Student: The target is a CheW-like domain-containing protein from Lentisphaerota: MLLLTFRAGSQDYAINTRNVLEVIPIVEVRKLPGTPDYVRGVLNYRGRLVPVVDITWMIAGRASMEHLSSRIILVRYPEKDDSGNVLGLLVEHATSTVDRKTETFAASGVDTPGMPWMGKISVDGESSIQIVKIEDLLADELKTLLFAAPAGKSL

The starting minibinder is: MSQEMVDYLLKKNKGTDQFGGLKIQEEIKKAVKKYRKSGKIEKLKEIYKKIYVDELIKKYHKNSSVKLSDEYLSEFYKDTIDLYFAMKLAE

Predicted starting complex, target first:
């Protein structure tokens, strides 16, 4: 499994590269009033509105800094209906990929209410990587707020 | 989010080409197809930088009031190119 790694606090995290569209620089985004603090804002990606969430805020309770390796990872948000929504993940230290075999993965020992997106842990020697489940990053209410309504529907 | 709100926010976030156009992506696909069999990965990296990453950074500077430092951009170029080809060669 090829993973895109990043850092939050003292721990390494990763997402599966399967849904990664592009990695772009940290850019100014337009804040949406009334969204949680970890919603950094929206950007215009090829004529599409893309909401950006700050993963450092979601994990560590602080805004991502403009570190030399801070990036926005554009991902295809996995939905059952394949809606084609795109989400921006603002992360720190997004500089490398790692290939991890499925037998290195274990269930997380972390019981984290409010963090359903915490997946399995991959351990290789002293190195551990916490998988982030992109599909669980947004609650249904937040998806409705952030993503455009389907074509041909009205409120 | 309603379509009216989406249209409003797109208008306020200038530039549909903030992050490169579909034509640039097609040129990258052609270059990958041409050079993959030869194993000339450094040539592919150079083409990807020239066709896509340079254009991405140029569009960023047109559409943002925030300036990225030369040091940040140097690391971004290196990281972004290496990440892209790490993912593509693993497919």
């Amino acid at each position: 499994m090829l993973l895109l790694t990043f850092r939050a606090g003292s721990q390494d995290y990763a997402i599966n590269t399967r849904n990664v569209l592009e990695v772009i620089p940290i850019v100014e985004v337009r804040k949406l009033p009334g969204t949680p603090d970890y919603v950094r804002g929206v950007l215009n990606y090829r004529g599409r509105l893309v909401p950006v969430v700050d993963i450092t805020w979601m994990i560590a309770g602080r805004a991502s800094m403009e570190h030399l390796s801070s990036r926005i990872i554009l991902v295809r948000y996995p939905e059952k209906d394949d809606s084609g929504n795109v989400l921006g993940l603002l992360v720190e230290h997004a500089t490398s990929t790692v290939d991890r075999k499925t037998e290195t993965f274990a269930a997380s020992g972390v019981d984290t209410p409010g963090m359903p997106w915490m997946g399995k842990i991959s351990v290789d020697g002293e190195s551990s990587i916490q998988i982030v489940k992109i599909e669980d990053l947004l609650a249904d209410e937040l998806k409705t707020l952030l993503f455009a309504a389907p074509a041909g529907k009205s409120l | 989010m309603s379509q009216e709100m989406v249209d409003y926010l797109l208008k306020k976030n200038k530039g549909t080409d903030q992050f490169g156009g579909l034509k640039i992506q097609e040129e990258i696909k052609k270059a990958v197809k041409k050079y993959r069999k030869s194993g000339k990965i450094e040539k592919l990296k150079e083409i990807y930088k020239k066709i896509y990453v340079d254009e991405l950074i140029k569009k960023y500077h047109k559409n943002s009031s925030v300036k990225l430092s030369d040091e940040y951009l140097s690391e971004f170029y290196k990281d972004t190119i290496d990440l892209y080809f790490a993912m593509k060669l693993a497919e």

Tutor: Every structure and binding outcome here is a computational prediction rather than a measurement.

Student: Is F19Y+A90S a favorable change for binding?

Tutor: Yes, it is predicted to be favorable, and it becomes the incumbent, the design to beat. The starting binder cannot be placed reliably on the target. Now its loop residue Tyr19 rests against target Ile24, while Ser90 in helix 4 grazes target Leu2. Either substitution could be responsible.

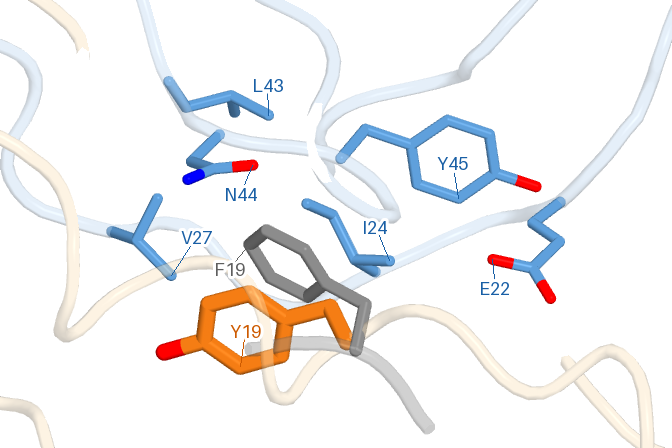
F19Y, with the old side chain gray, the new one orange, and target residues including Ile24, Val27 and Tyr45 blue. Each close-up shows one of several predicted models, with close polar atoms joined by dashes; the description keeps to bonds found in a majority of the models.

Student: Is binding lower or higher after K12E+Y72G?

Tutor: Far lower in the prediction, with no dependable pose. Binder Lys12 in helix 1 only brushes target Arg30, but Tyr72 in helix 4 nestles among target Pro25, Ile26, His67 and Leu68. It also hydrogen-bonds to the target's Arg71 and the backbone of Ile26 and Ser70. Glycine has no side chain to do this, making it the likelier culprit.

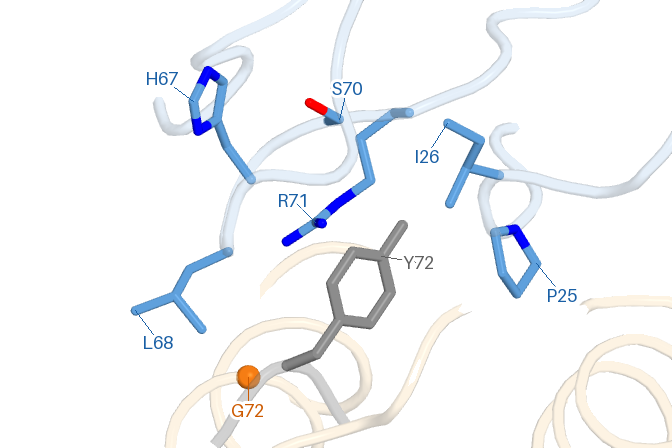
Y72G, overlaid on the earlier pose, with target Pro25, Ile26, His67 and Leu68.

Student: Gain, loss or no change from Y72D?

Tutor: A large predicted loss, again without a reliable pose, and this time binder position 72 is isolated. Aspartate might seem a partner for target Arg71, but a short carboxylate presumably cannot replace tyrosine's broad ring and far-reaching hydroxyl.

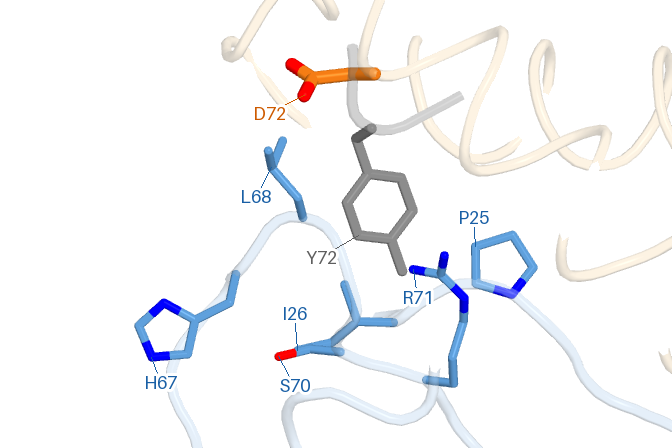
Y72D, overlaid on the earlier pose, with target Ile26, Ser70 and Arg71.

Student: Does T16P+D17E outperform the incumbent?

Tutor: No, it is predicted to underperform. In the incumbent's loop, Thr16 hydrogen-bonds to the backbone of target Asn44, and Asp17 lies against that same residue. The variant has no trustworthy pose. Proline removes a hydroxyl and restricts the backbone, which may upset the loop, though the longer glutamate could contribute.

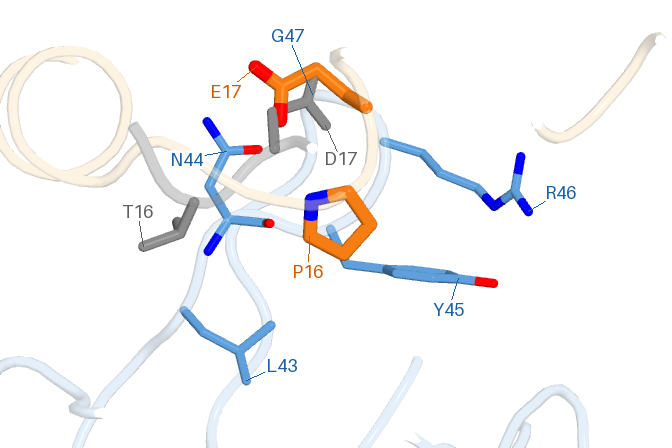
T16P+D17E beside target Asn44, Tyr45 and Arg46.

Student: What's the binding verdict on T80V?

Tutor: Favorable: much stronger predicted binding, so Val80 is kept. In binder helix 4, threonine hardly reaches target Val23, whereas valine packs against it. Exchanging a hydroxyl for a methyl probably suits this nonpolar spot. The pose also shifts: binder Asp17 gains a salt bridge to target Arg46 and binder Tyr19 meets target Pro25, while binder Tyr52 loses its hydrogen bond to target Glu22.

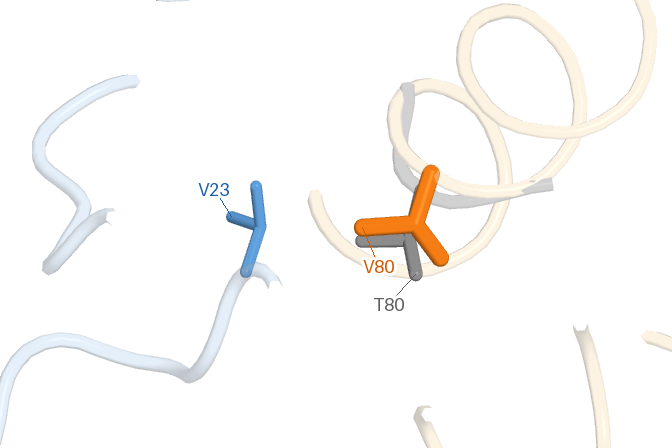
T80V beside target Val23.

Student: True or false: Q3L+I51K costs some binding.

Tutor: False; it gains predicted binding, and both substitutions are carried forward. Neither original residue makes lasting contact. Leu3 in binder helix 1 now skims target Ser154, and Lys51 in helix 3 has no steady partner, so local contacts explain little. Elsewhere, binder Asn13 and Thr16 gain hydrogen bonds to target Gly47 and Arg46, respectively, while the binder's Asp17 salt bridge disappears.

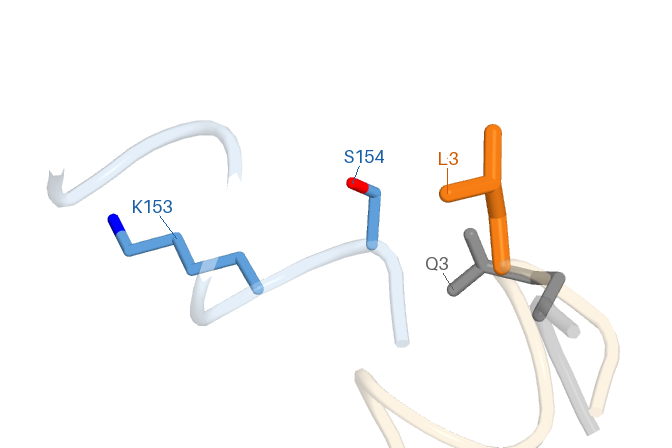
Q3L, with the old binder overlaid on the new pose, beside target Lys153 and Ser154.

Student: Would Q18Y+Y72N be a favorable change?

Tutor: No, it is modelled as unfavorable. The binder's loop residue Gln18 hydrogen-bonds to the backbone of target Asn44 and Arg46, whereas tyrosine there merely grazes Asn44. Binder Asn72 keeps none of Tyr72's steady contacts. Both losses plausibly matter, but their shares cannot be separated.

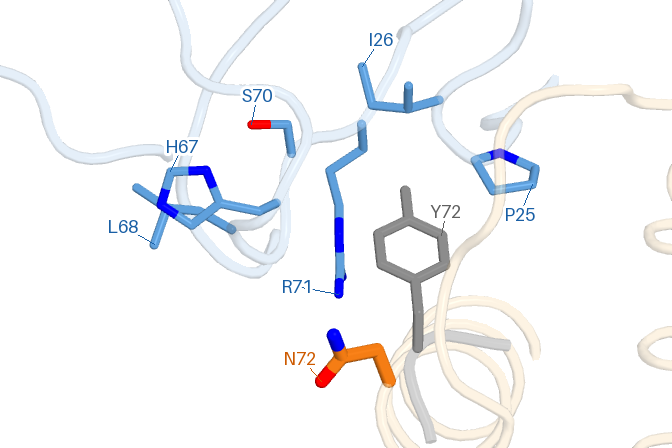
Y72N with target Pro25, Ile26, His67 and Leu68.

Student: Does N63Y+E71K leave binding lower or higher?

Tutor: Neither; the prediction is essentially the same, and the incumbent stays. Binder position 63 in helix 3 has no lasting contact either way. In helix 4, Glu71 leans on target Leu68 and lysine does not. That contact seems dispensable, although new ones from binder Tyr60 and Ser64 to target Val27 may compensate.

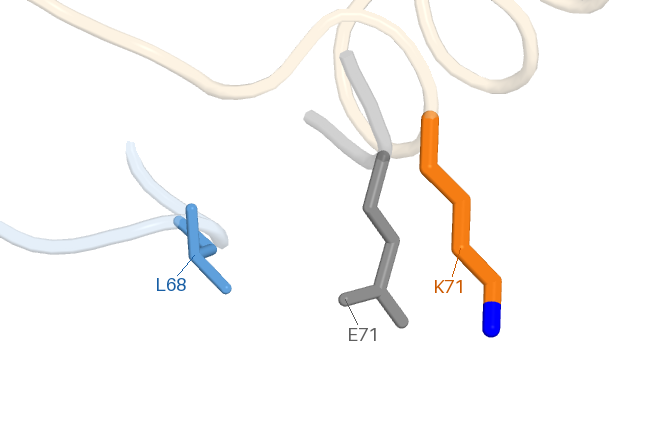
E71K beside target Leu68.

Student: Gain, loss or no change from G15E+F76V?

Tutor: No real predicted change, so neither is kept. Binder loop position 15 just brushes target Arg46 with either residue. Phe76 in helix 4 covers target Val23, Ile24, Pro25 and Arg71, while valine reaches only the last two. Despite its broad contact, the ring appears replaceable.

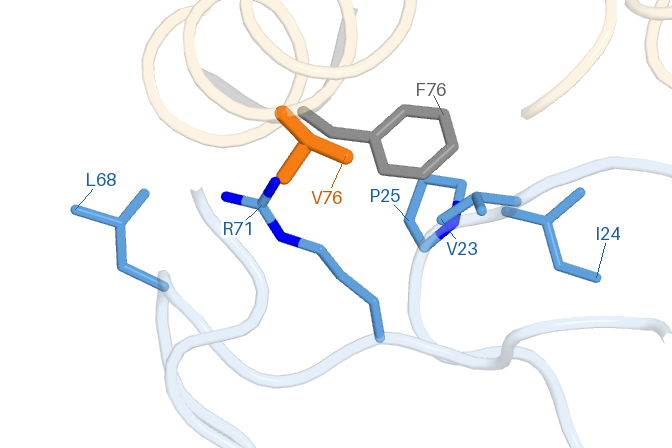
F76V with target Val23, Ile24, Pro25 and Arg71.

Student: Is it fair to say L9E+F76A outperforms the incumbent?

Tutor: No, predicted performance is on par, and the incumbent remains. Position 9 in binder helix 1 hydrogen-bonds to target Asn44 through its backbone, which glutamate does too. Binder Ala76 only lightly touches target Pro25 and Arg71, again suggesting that a smaller nonpolar residue is tolerated. Binder Tyr60 and Ser64 pick up target Val27 here too, perhaps offsetting the lost packing.

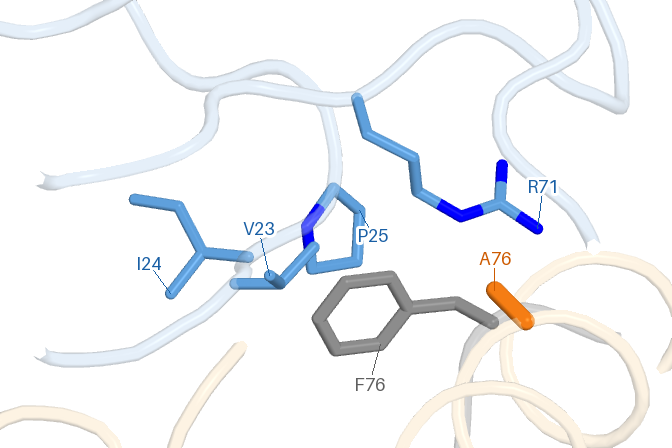
F76A with target Val23, Ile24, Pro25 and Arg71.

Student: What's the verdict on D79N+Y84W?

Tutor: Unfavorable: much weaker predicted binding. Both sit in binder helix 4. Asp79 forms a salt bridge with target Arg71, which neutral asparagine exchanges for a hydrogen bond while staying against target Thr95. Tyr84 hydrogen-bonds to the backbone of target Val23, but tryptophan, bulkier and without the hydroxyl, finds no stable contact. This variant alone cannot apportion the damage.

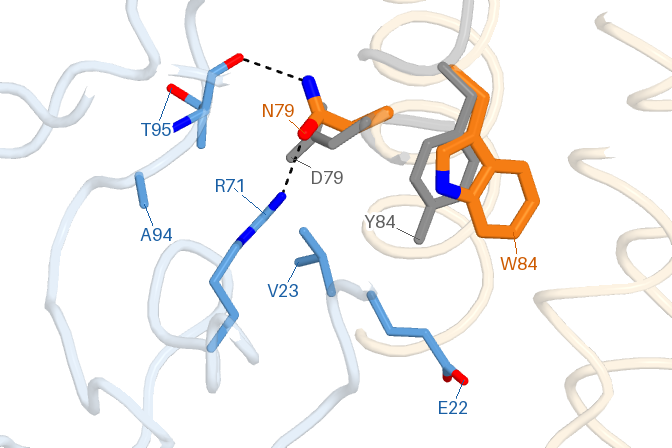
D79N+Y84W with target Val23, Arg71 and Thr95.

Student: True or false: E71D+L73Q costs some binding.

Tutor: True, much of the predicted binding is lost, along with any reliable pose. In the incumbent's helix 4, Glu71 rests on target Leu68 and Leu73 grazes target Pro25. These modest contacts hardly explain the drop. Aspartate's weaker helix preference or the loss of a hydrophobic leucine might unsettle binder Tyr72 between them.

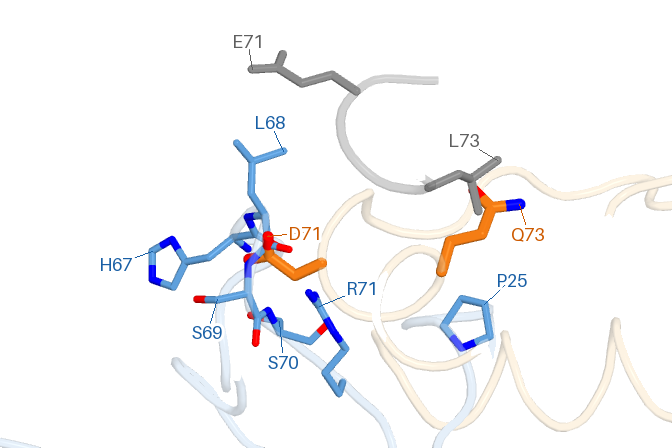
E71D+L73Q, overlaid on the earlier pose, with target Pro25, His67 and Leu68.

Student: Is N13L+Y72D favorable for binding?

Tutor: No, the prediction is unfavorable. Asn13 in binder helix 1 lies against target Asn44 and Arg46 and shares a backbone hydrogen bond with Gly47. In a shifted pose, leucine instead packs against target Arg30, Val42 and Leu43. Binder Asp72 retains only target Leu68, so the new packing apparently fails to make up for the missing tyrosine.

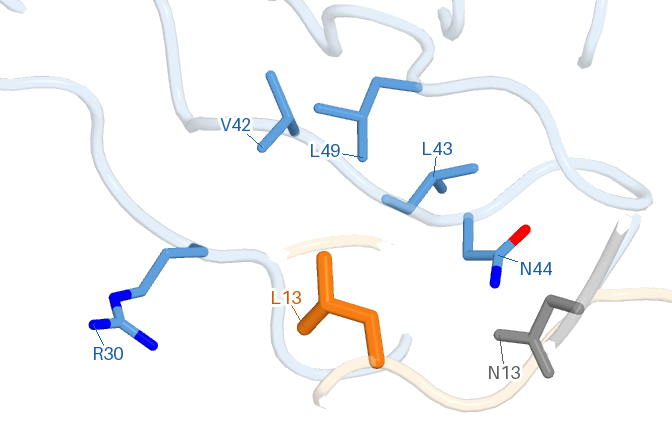
N13L, with the old binder overlaid on the new pose, beside target Arg30, Val42 and Leu43.

Student: Is binding lower or higher after F76E?

Tutor: Far lower, as modelled. Binder Glu76 gains a salt bridge with target Arg71 but gives up phenylalanine's contacts with target Val23, Ile24 and Pro25. Since the valine and alanine variants hold up, losing the ring seems an insufficient explanation. More likely, a charge beside this nonpolar patch costs more in lost hydration than the salt bridge repays.

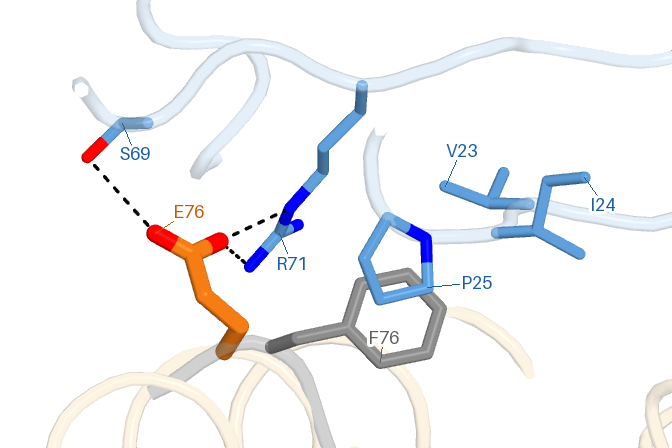
F76E with target Val23, Ile24, Pro25 and Arg71.

Student: Gain, loss or no change from L22Q+A86V?

Tutor: No appreciable change is predicted, and the incumbent stands. In binder helix 2, glutamine preserves leucine's packing against target Arg46 and adds a hydrogen bond, though binder Thr16 loses its own bond to that arginine. In helix 4, alanine and valine both rest on target Leu2. The exchanges seem to balance.

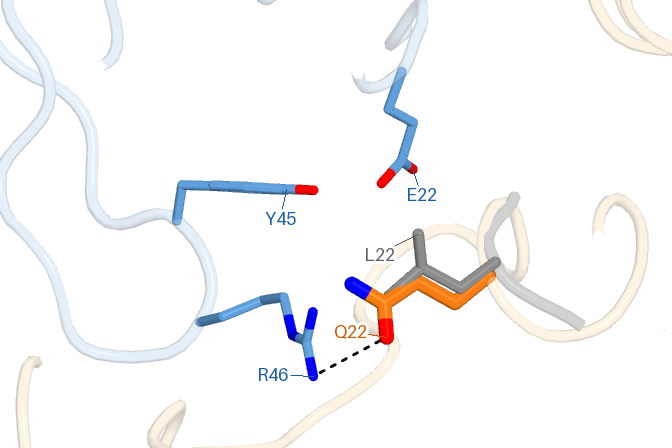
L22Q with target Glu22, Tyr45 and Arg46.

Student: Does D79Q outperform the incumbent?

Tutor: No, computed binding is on par, so it is not adopted. Binder Gln79 replaces the salt bridge to target Arg71 with a hydrogen bond and leaves target Thr95. The charge therefore looks optional, which points toward Y84W as the main problem in D79N+Y84W, without proving it.

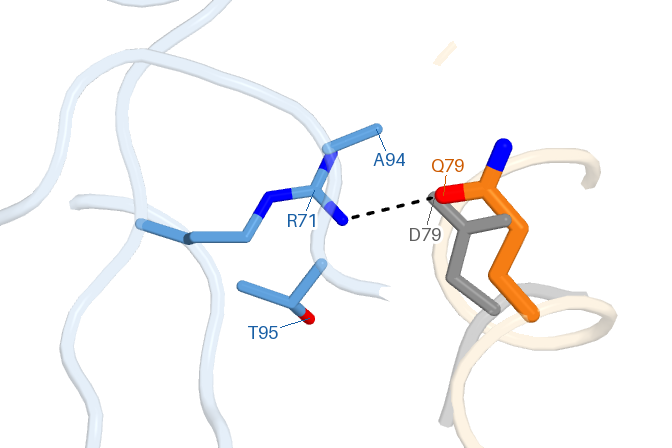
D79Q with target Arg71, Ala94 and Thr95.

Student: Which design is best overall?

Tutor: The one carrying Q3L+F19Y+I51K+T80V+A90S, which has a confidently modelled interface and far better predicted binding than the start: MSLEMVDYLLKKNKGTDQYGGLKIQEEIKKAVKKYRKSGKIEKLKEIYKKKYVDELIKKYHKNSSVKLSDEYLSEFYKDVIDLYFAMKLSE

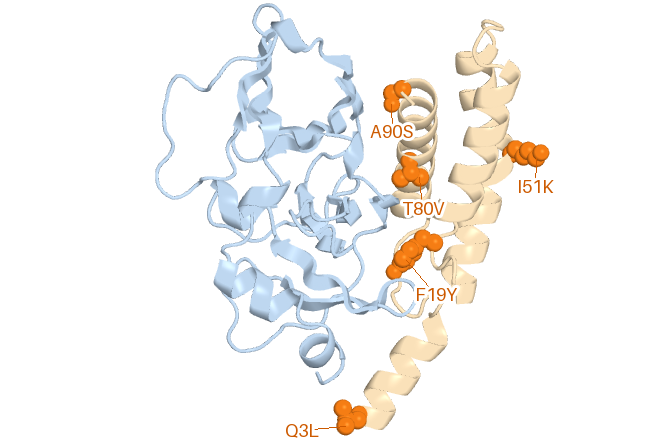
The final complex, with the target pale blue, the binder pale orange and side chains that differ from the start as orange spheres.

Student: What does this target want from a binder?

Tutor: The predictions favor an interface built on binder helix 4. Position 72 wants tyrosine, with its ring against target Pro25, Ile26, His67 and Leu68 and hydrogen bonds to the target backbone. Position 80 prefers nonpolar valine to threonine against target Val23. Tyr84, bonded to that residue's backbone, is probably worth preserving.

A second area of contact joins binder Asn13, Thr16 and Gln18 to the target's Asn44 to Gly47 stretch, with binder Tyr19 on target Ile24, Pro25 and Val27. The predictions favor keeping these polar residues and the tyrosine, although that evidence comes from paired substitutions.

Binder position 76 tolerates smaller nonpolar residues, and position 79 accepts neutral glutamine. The predictions disfavor glutamate at 76, small or short polar replacements for Tyr72, and the pairs T16P+D17E, E71D+L73Q and D79N+Y84W.